The target was a DUF6378 domain-containing protein.

Target sequence: MMDNAMWTPWGQTEDTFDAPARPADTARVPDSFCDLVLRIPKEKTDVKAAIADDAKRIVSGARRSAYGKPEDNFERIAKFWQAFFENTGRPEANVTAADVSPLMRLMKEARLCETPDHRDSFVDLVGYALTGAEINKVAA

Starting minibinder sequence: SREQSLKLIDAFKQFVEAQIGNVKAFLKEEGPDPEMEQRLADLQDALAGLNEAEKDPDATPMQAFGIFLSVN

The predicted pose of the binder on its target:
């Protein structure tokens, strides 16, 4: 019997990830001189753009030092998965950093099966896919 | 086994501790940043949960992994 209340002391503290650094609520003046000359795009919020922008901001940008190098993090996560496979009789799995994106995305999908509207899982799915493409050196 | 669980919990703790170190270094170098301050708080909460799982003989690897996923 899982009781989420036993985990809430820190889950209740922060379940919402907001990125207030964007001026998403700031309406731009359409047809103003600045808009006409600079072609400043109108601010429009939809769930697709918001999630894509959040994932992009997390995996790239000026805060890179706070997250560490993606390959180093993926190598550490791969060691966790390898330890799991070794302890369940599958040492031949040989999990590497390249395997982490799909493995973590599967875990986020499992969360979405339980909670289909869990926003952070969608953001994380996109983030792991972006980082996976970088690790695998997918052409831009 | 409990021995295997403790090894996994320790590995998760080490990873979260490294993440905390990276965020703290960022905040020291770049100054206040509300998003990174919130991430630091979330990581510290996750580490506290992992410490509790380490002391709880009934804690499972899946519970520890759930804590790790909450910040990763």
């Amino acid at each position: 019997m899982m009781d989420n209340a036993m985990w809430t002391p820190w889950g209740q503290t922060e379940d919402t990830f907001d990125a207030p650094a964007r001026p998403a609520d700031t309406a731009r003046v359409p047809d103003s001189f600045c808009d006409l000359v600079l072609r400043i795009p109108k601010e429009k919020t939809d769930v697709k753009a918001a999630i894509a922008d959040d994932a992009k901001r997390i995996v790239s940008g000026a805060r890179r030092s706070a997250y560490g190098k993606p390959e180093d993090n993926f190598e550490r996560i791969a060691k966790f998965w390898q330890a799991f496979f070794e302890n369940t009789g599958r040492p031949e799995a040989n999990v590497t950093a390249a395997d982490v994106s799909p493995l973590m995305r599967l875990m986020k999908e499992a969360r979405l099966c339980e909670t289909p509207d869990h926003r952070d899982s969608f953001v994380d799915l996109v983030g792991y896919a972006l980082t996976g493409a970088e690790i695998n050196k997918v052409a831009a | 086994s409990r021995e295997q669980s403790l090894k996994l919990i320790d590995a998760f703790k080490q990873f979260v501790e490294a993440q905390i170190g990276n965020v703290k270094a960022f905040l020291k170098e770049e100054g206040p940043d509300p998003e990174m301050e919130q991430r630091l708080a979330d990581l510290q909460d996750a580490l506290a949960g992992l410490n509790e799982a380490e002391k709880d003989p009934d804690a499972t690897p899946m519970q520890a992994f759930g804590i790790f996923l909450s910040v990763n």

Every structure and binding outcome here was computed from a prediction of the interface, not measured.

On this prediction, Q to E at binder position 38 would make binding no different. Neither side chain made steady contact with the target from this spot in helix 2, which may be why the added charge mattered little. The starting design was kept.

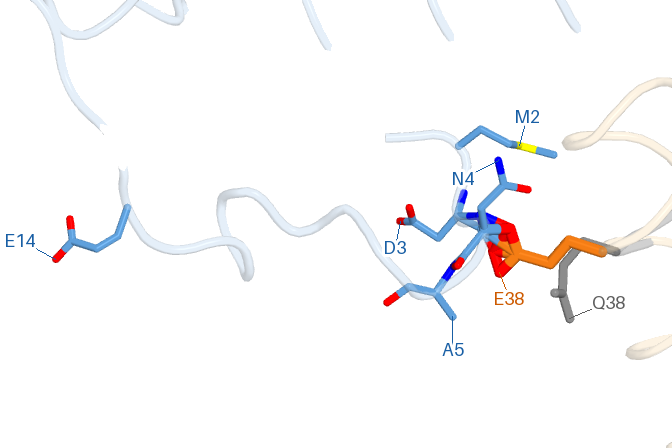
Q (gray) to E (orange) at position 38, with target M2, D3, N4, A5 and E14 in blue. Throughout, dashed lines are the polar contacts of just the one model drawn; the text follows the consensus of the predictions, so the two can differ.

Applied to this binder, S to Q at position 5 was predicted to help binding. Serine had no steady partner, whereas the longer glutamine reached from helix 1 to hydrogen-bond with target N87. The pose also shifted: binder L8 settled against target F80 and F84, and binder Q4 bonded to the backbone of target E86, while some other contacts with target F80 and K108 were lost. This became the best design so far.

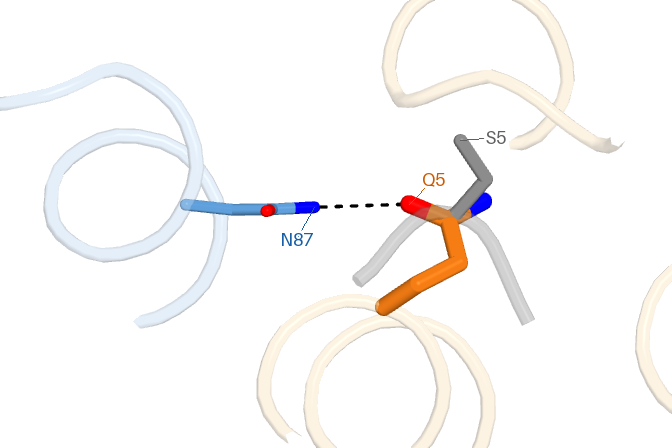
S to Q at position 5, with target N87.

So here's the deal with Q to M at position 19: it was predicted to bind worse. In helix 1, glutamine had rested against target Y67 and hydrogen-bonded to its backbone and to target N73. Methionine kept the packing but lacked the amide for those bonds, a plausible cost. Q19 stayed.

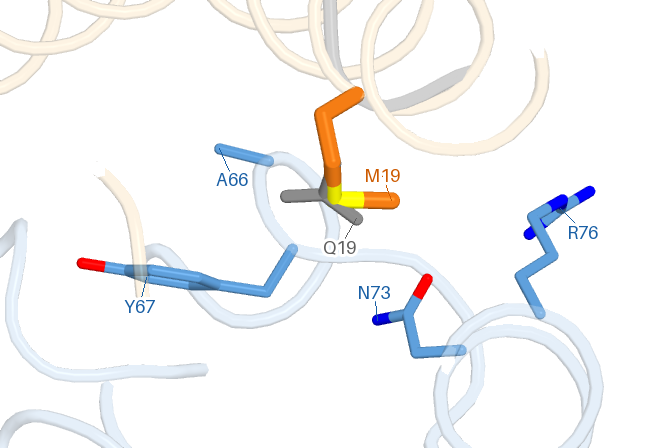
Q to M at position 19, with target A66, Y67, N73 and R76.

The computed affinity conferred by N to L at position 72 fell far below that of the best design so far. The binder's terminal asparagine had made backbone hydrogen bonds with target K108 and Y128. With leucine, similar in size but nonpolar, the binder could not be placed reliably, and the mutation was dropped.

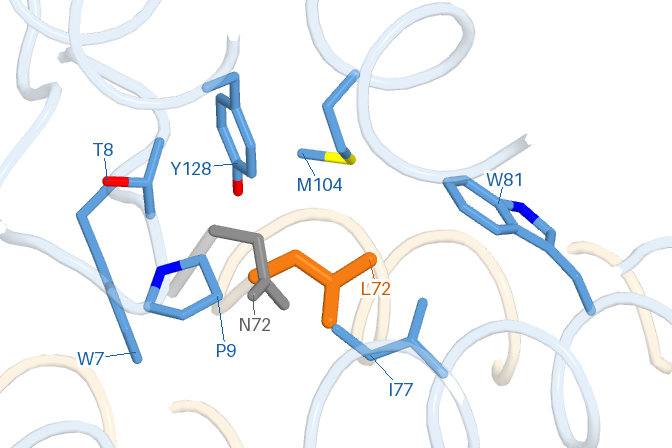
N to L at position 72, with target residues including W7, I77, W81, M104 and Y128.

Modeling suggested that, upon mutating N to F at position 72, the binder lost affinity. Its placement was again uncertain. An aromatic ring apparently could not stand in for the small amide either, so N72 remained.

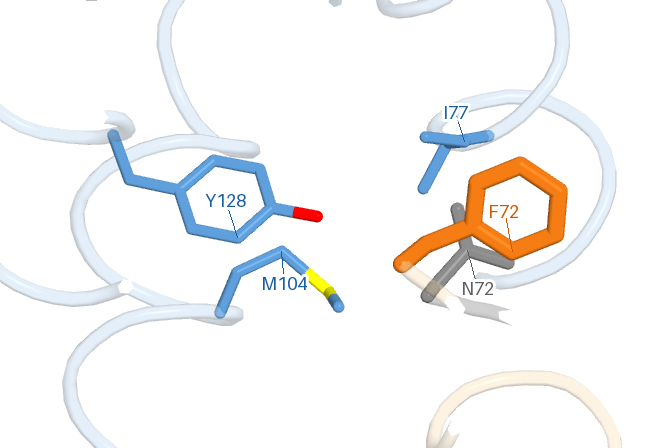
N to F at position 72, with target I77, M104 and Y128.

On this prediction, E to H at position 35 would weaken binding. The helix 2 glutamate had formed salt bridges with target R57 and R63. The candidate gave no dependable pose, but a mostly neutral histidine would presumably be a poor partner for those arginines. E35 was kept.

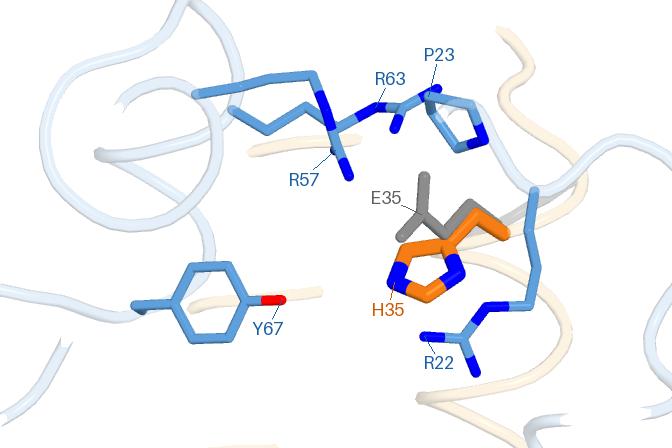
E to H at position 35, overlaid on the earlier pose, with target residues including R57, R63 and Y67.

Applied to this binder, D to N at position 33 was predicted to hurt binding. This loop aspartate had also paired with target R63. Asparagine preserved the shape and removed the charge, suggesting that the charge mattered, although the new complex was too uncertain to confirm it. D33 stayed.

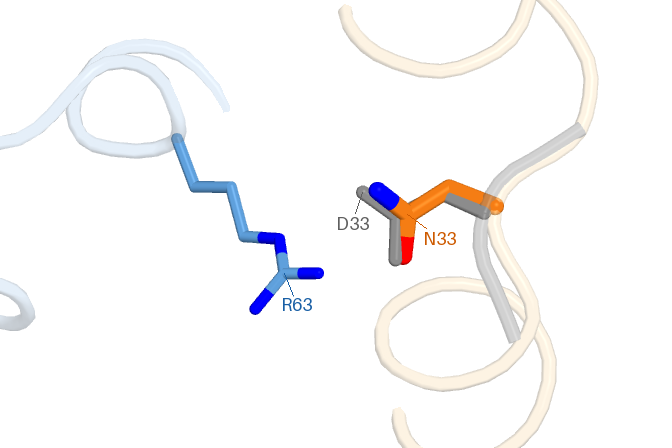
D to N at position 33, overlaid on the earlier pose, with target R63.

Here's the deal with Q to K at position 19: its predicted binding was far worse. No trustworthy pose emerged. Like methionine, lysine could not reproduce glutamine's hydrogen bonding with target Y67 and N73, and its positive charge may also have been unwelcome on this arginine-rich surface. It was set aside.

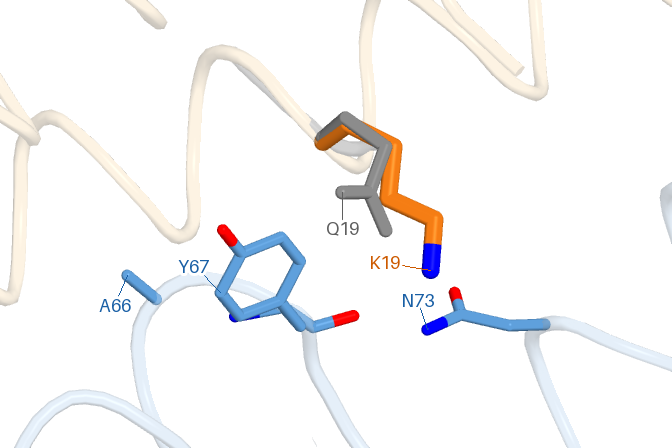
Q to K at position 19, overlaid on the earlier pose, with target A66, Y67 and N73.

The modeled affinity conferred by A to G at position 46 trailed that of the best design so far. Alanine had no steady target contact and the candidate's pose was unresolved, so contacts did not explain this. Flexible glycine may have destabilized helix 2. A46 was retained.

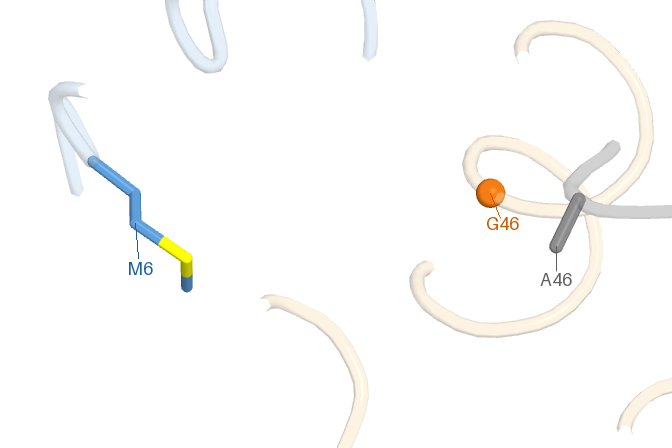
A to G at position 46, with target M6.

Modeling suggested that, upon mutating V to Y at position 23, the binder lost a great deal of affinity. Valine in helix 1 had sat against target A66. The candidate could not be positioned with confidence, perhaps because that close approach left no room for a ring. V23 stayed.

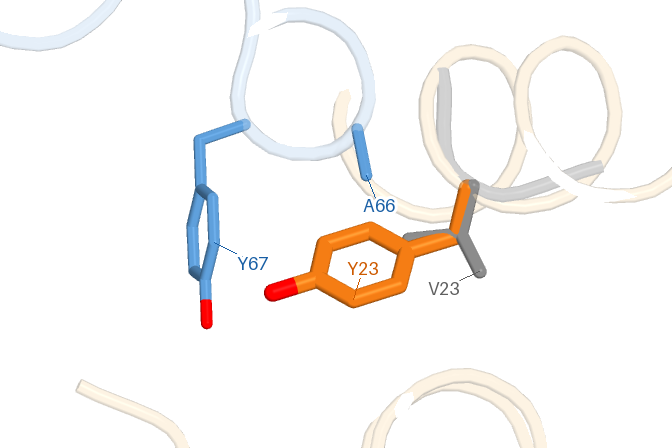
V to Y at position 23, overlaid on the earlier pose, with target A66 and Y67.

On this prediction, F to N at position 15 would strengthen binding. The helix 1 phenylalanine had lain against target N73, R76 and I77, which asparagine only grazed. Binder Q19 also lost its contacts with target Y67 and N73, so those were evidently dispensable in this setting. The contacts did not explain the gain, but this became the best design so far.

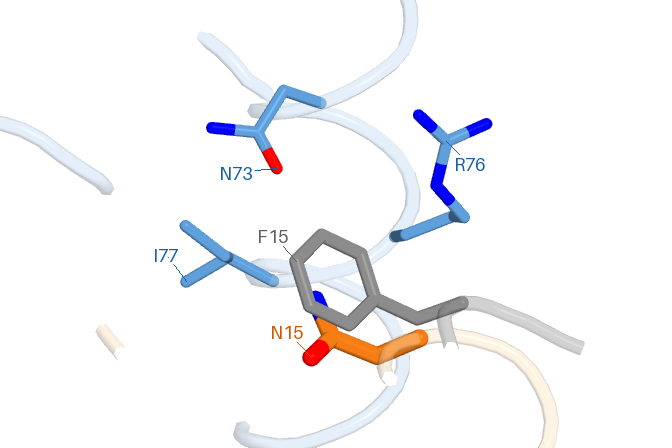
F to N at position 15, with target N73, R76 and I77.

Applied to that new design, N to Q at position 15 was predicted to be highly detrimental. Asparagine's light touch on target N73, R76 and I77 gave way to an uncertain pose. Since both phenylalanine and glutamine fared worse, a short side chain may have mattered more than polarity alone. N15 was kept.

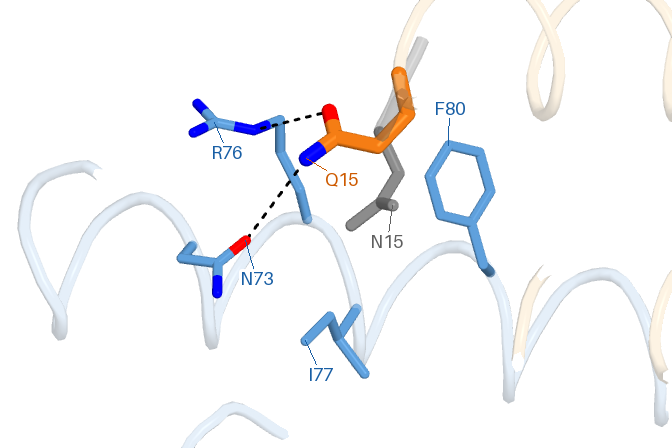
N to Q at position 15, with target N73, R76, I77 and F80.

So here's the deal with F to L at position 65: it was predicted to bind far better. From helix 3, phenylalanine had touched target F80, W81 and M107. Leucine kept the first two and traded M107 for F84, suggesting that a smaller, branched hydrophobe fitted this aromatic patch more comfortably. The mutation was carried forward.

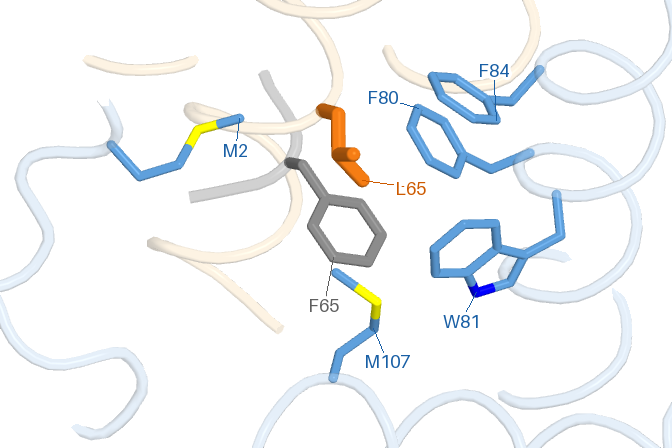
F to L at position 65, with target M2, F80, W81, F84 and M107.

The expected affinity conferred by N to Q at position 72 lagged far behind that of the best design so far. Asparagine had made a backbone hydrogen bond with target Y128, while glutamine yielded no reliable complex. Even keeping the amide was not enough, so this end of the binder may have needed both asparagine's length and its polarity. N72 stayed.

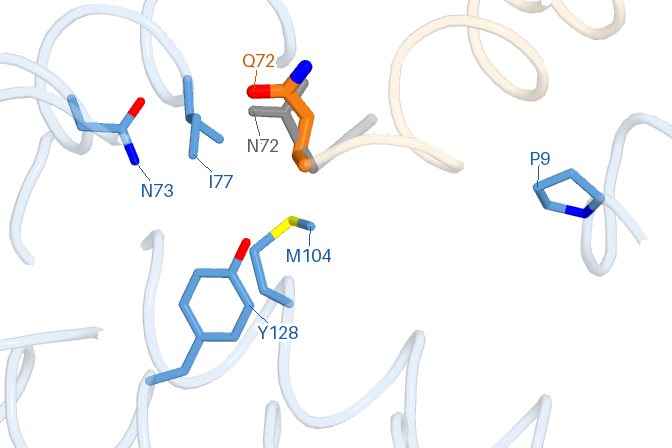
N to Q at position 72, with target P9, N73, I77, M104 and Y128.

Modeling suggested that, upon mutating F to V at position 26, the binder's affinity dropped sharply. The helix 1 ring had covered target R63 and A66, but valine reached only A66. Binder E30 gained a salt bridge to target R63, which apparently could not offset this and other losses, including the bond from binder Q5 to target N87. F26 remained.

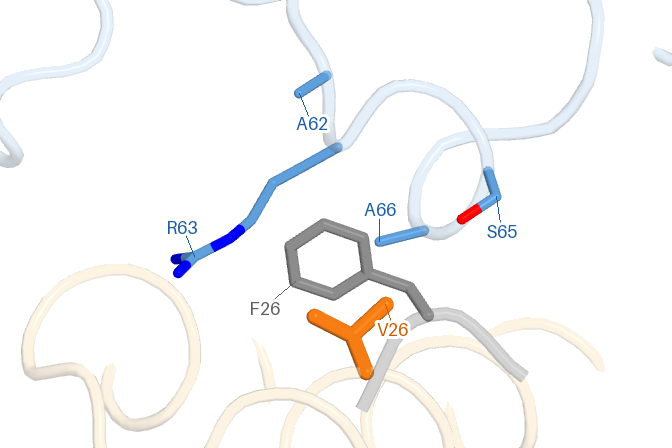
F to V at position 26, with target A62, R63, S65 and A66.

On this prediction, F to A at position 12 would make binding stronger. Alanine still touched target F80, and neighboring binder A11 joined in, as though removing bulk let helix 1 sit closer. Binder N72 regained its backbone bond with target K108, though helix 3 gave up some packing against target W7 and W81. This became the best design so far.

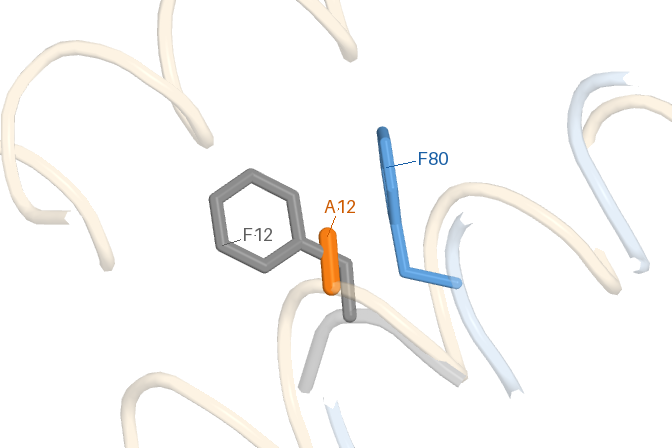
F to A at position 12, with target F80.

Applied to this binder, R to N at position 39 was predicted to be neutral. Arginine in helix 2 had leaned on target Y67, which the shorter asparagine scarcely reached. New contacts from binder M62 and L65 around target W10 may have balanced this and other lost packing. The mutation was not adopted.

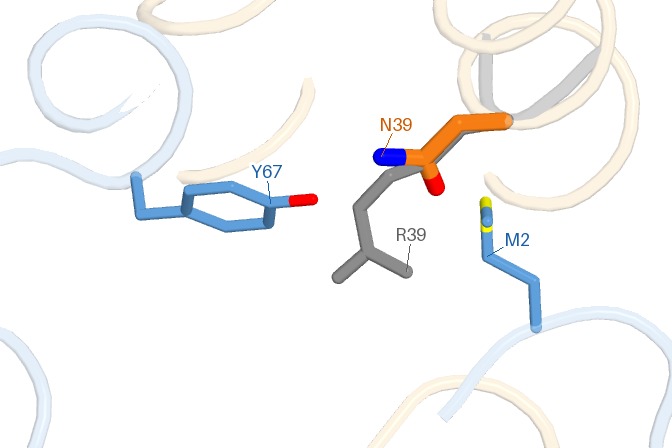
R to N at position 39, with the old binder overlaid on the new pose and target M2 and Y67 shown.

The best design overall combined S to Q at position 5, F to A at position 12, F to N at position 15 and F to L at position 65. It was predicted to bind far better than the start, with a confidently modeled interface.

Final sequence: SREQQLKLIDAAKQNVEAQIGNVKAFLKEEGPDPEMEQRLADLQDALAGLNEAEKDPDATPMQALGIFLSVN

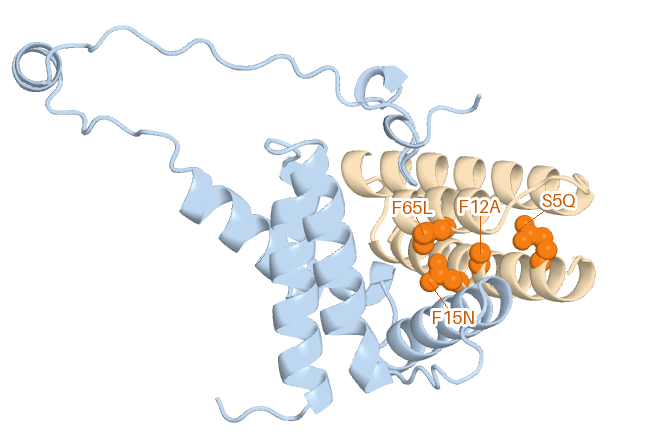
The final complex, with the target pale blue, the binder pale orange and side chains changed from the start as orange spheres.

For this target, the predictions favored nonaromatic hydrophobes against its F80, W81 and F84 patch, with leucine at binder positions 8 and 65 and alanine at 12. Binder F68 and L69 extended that packing toward target M104. Around target R57 and R63, they favored acidic residues at binder positions 33 and 35 and a large ring at 26. The preferred polar residues in the binder were Q5, reaching target N87, the short N15, the terminal N72, and Q19, although that position was tested only before its contacts faded.

The predictions argued against neutralizing the binder's acids at 33 and 35, shrinking F26, adding bulk at 12, 15 or 23, putting methionine or lysine at 19 or glycine at 46, and replacing N72, even with glutamine.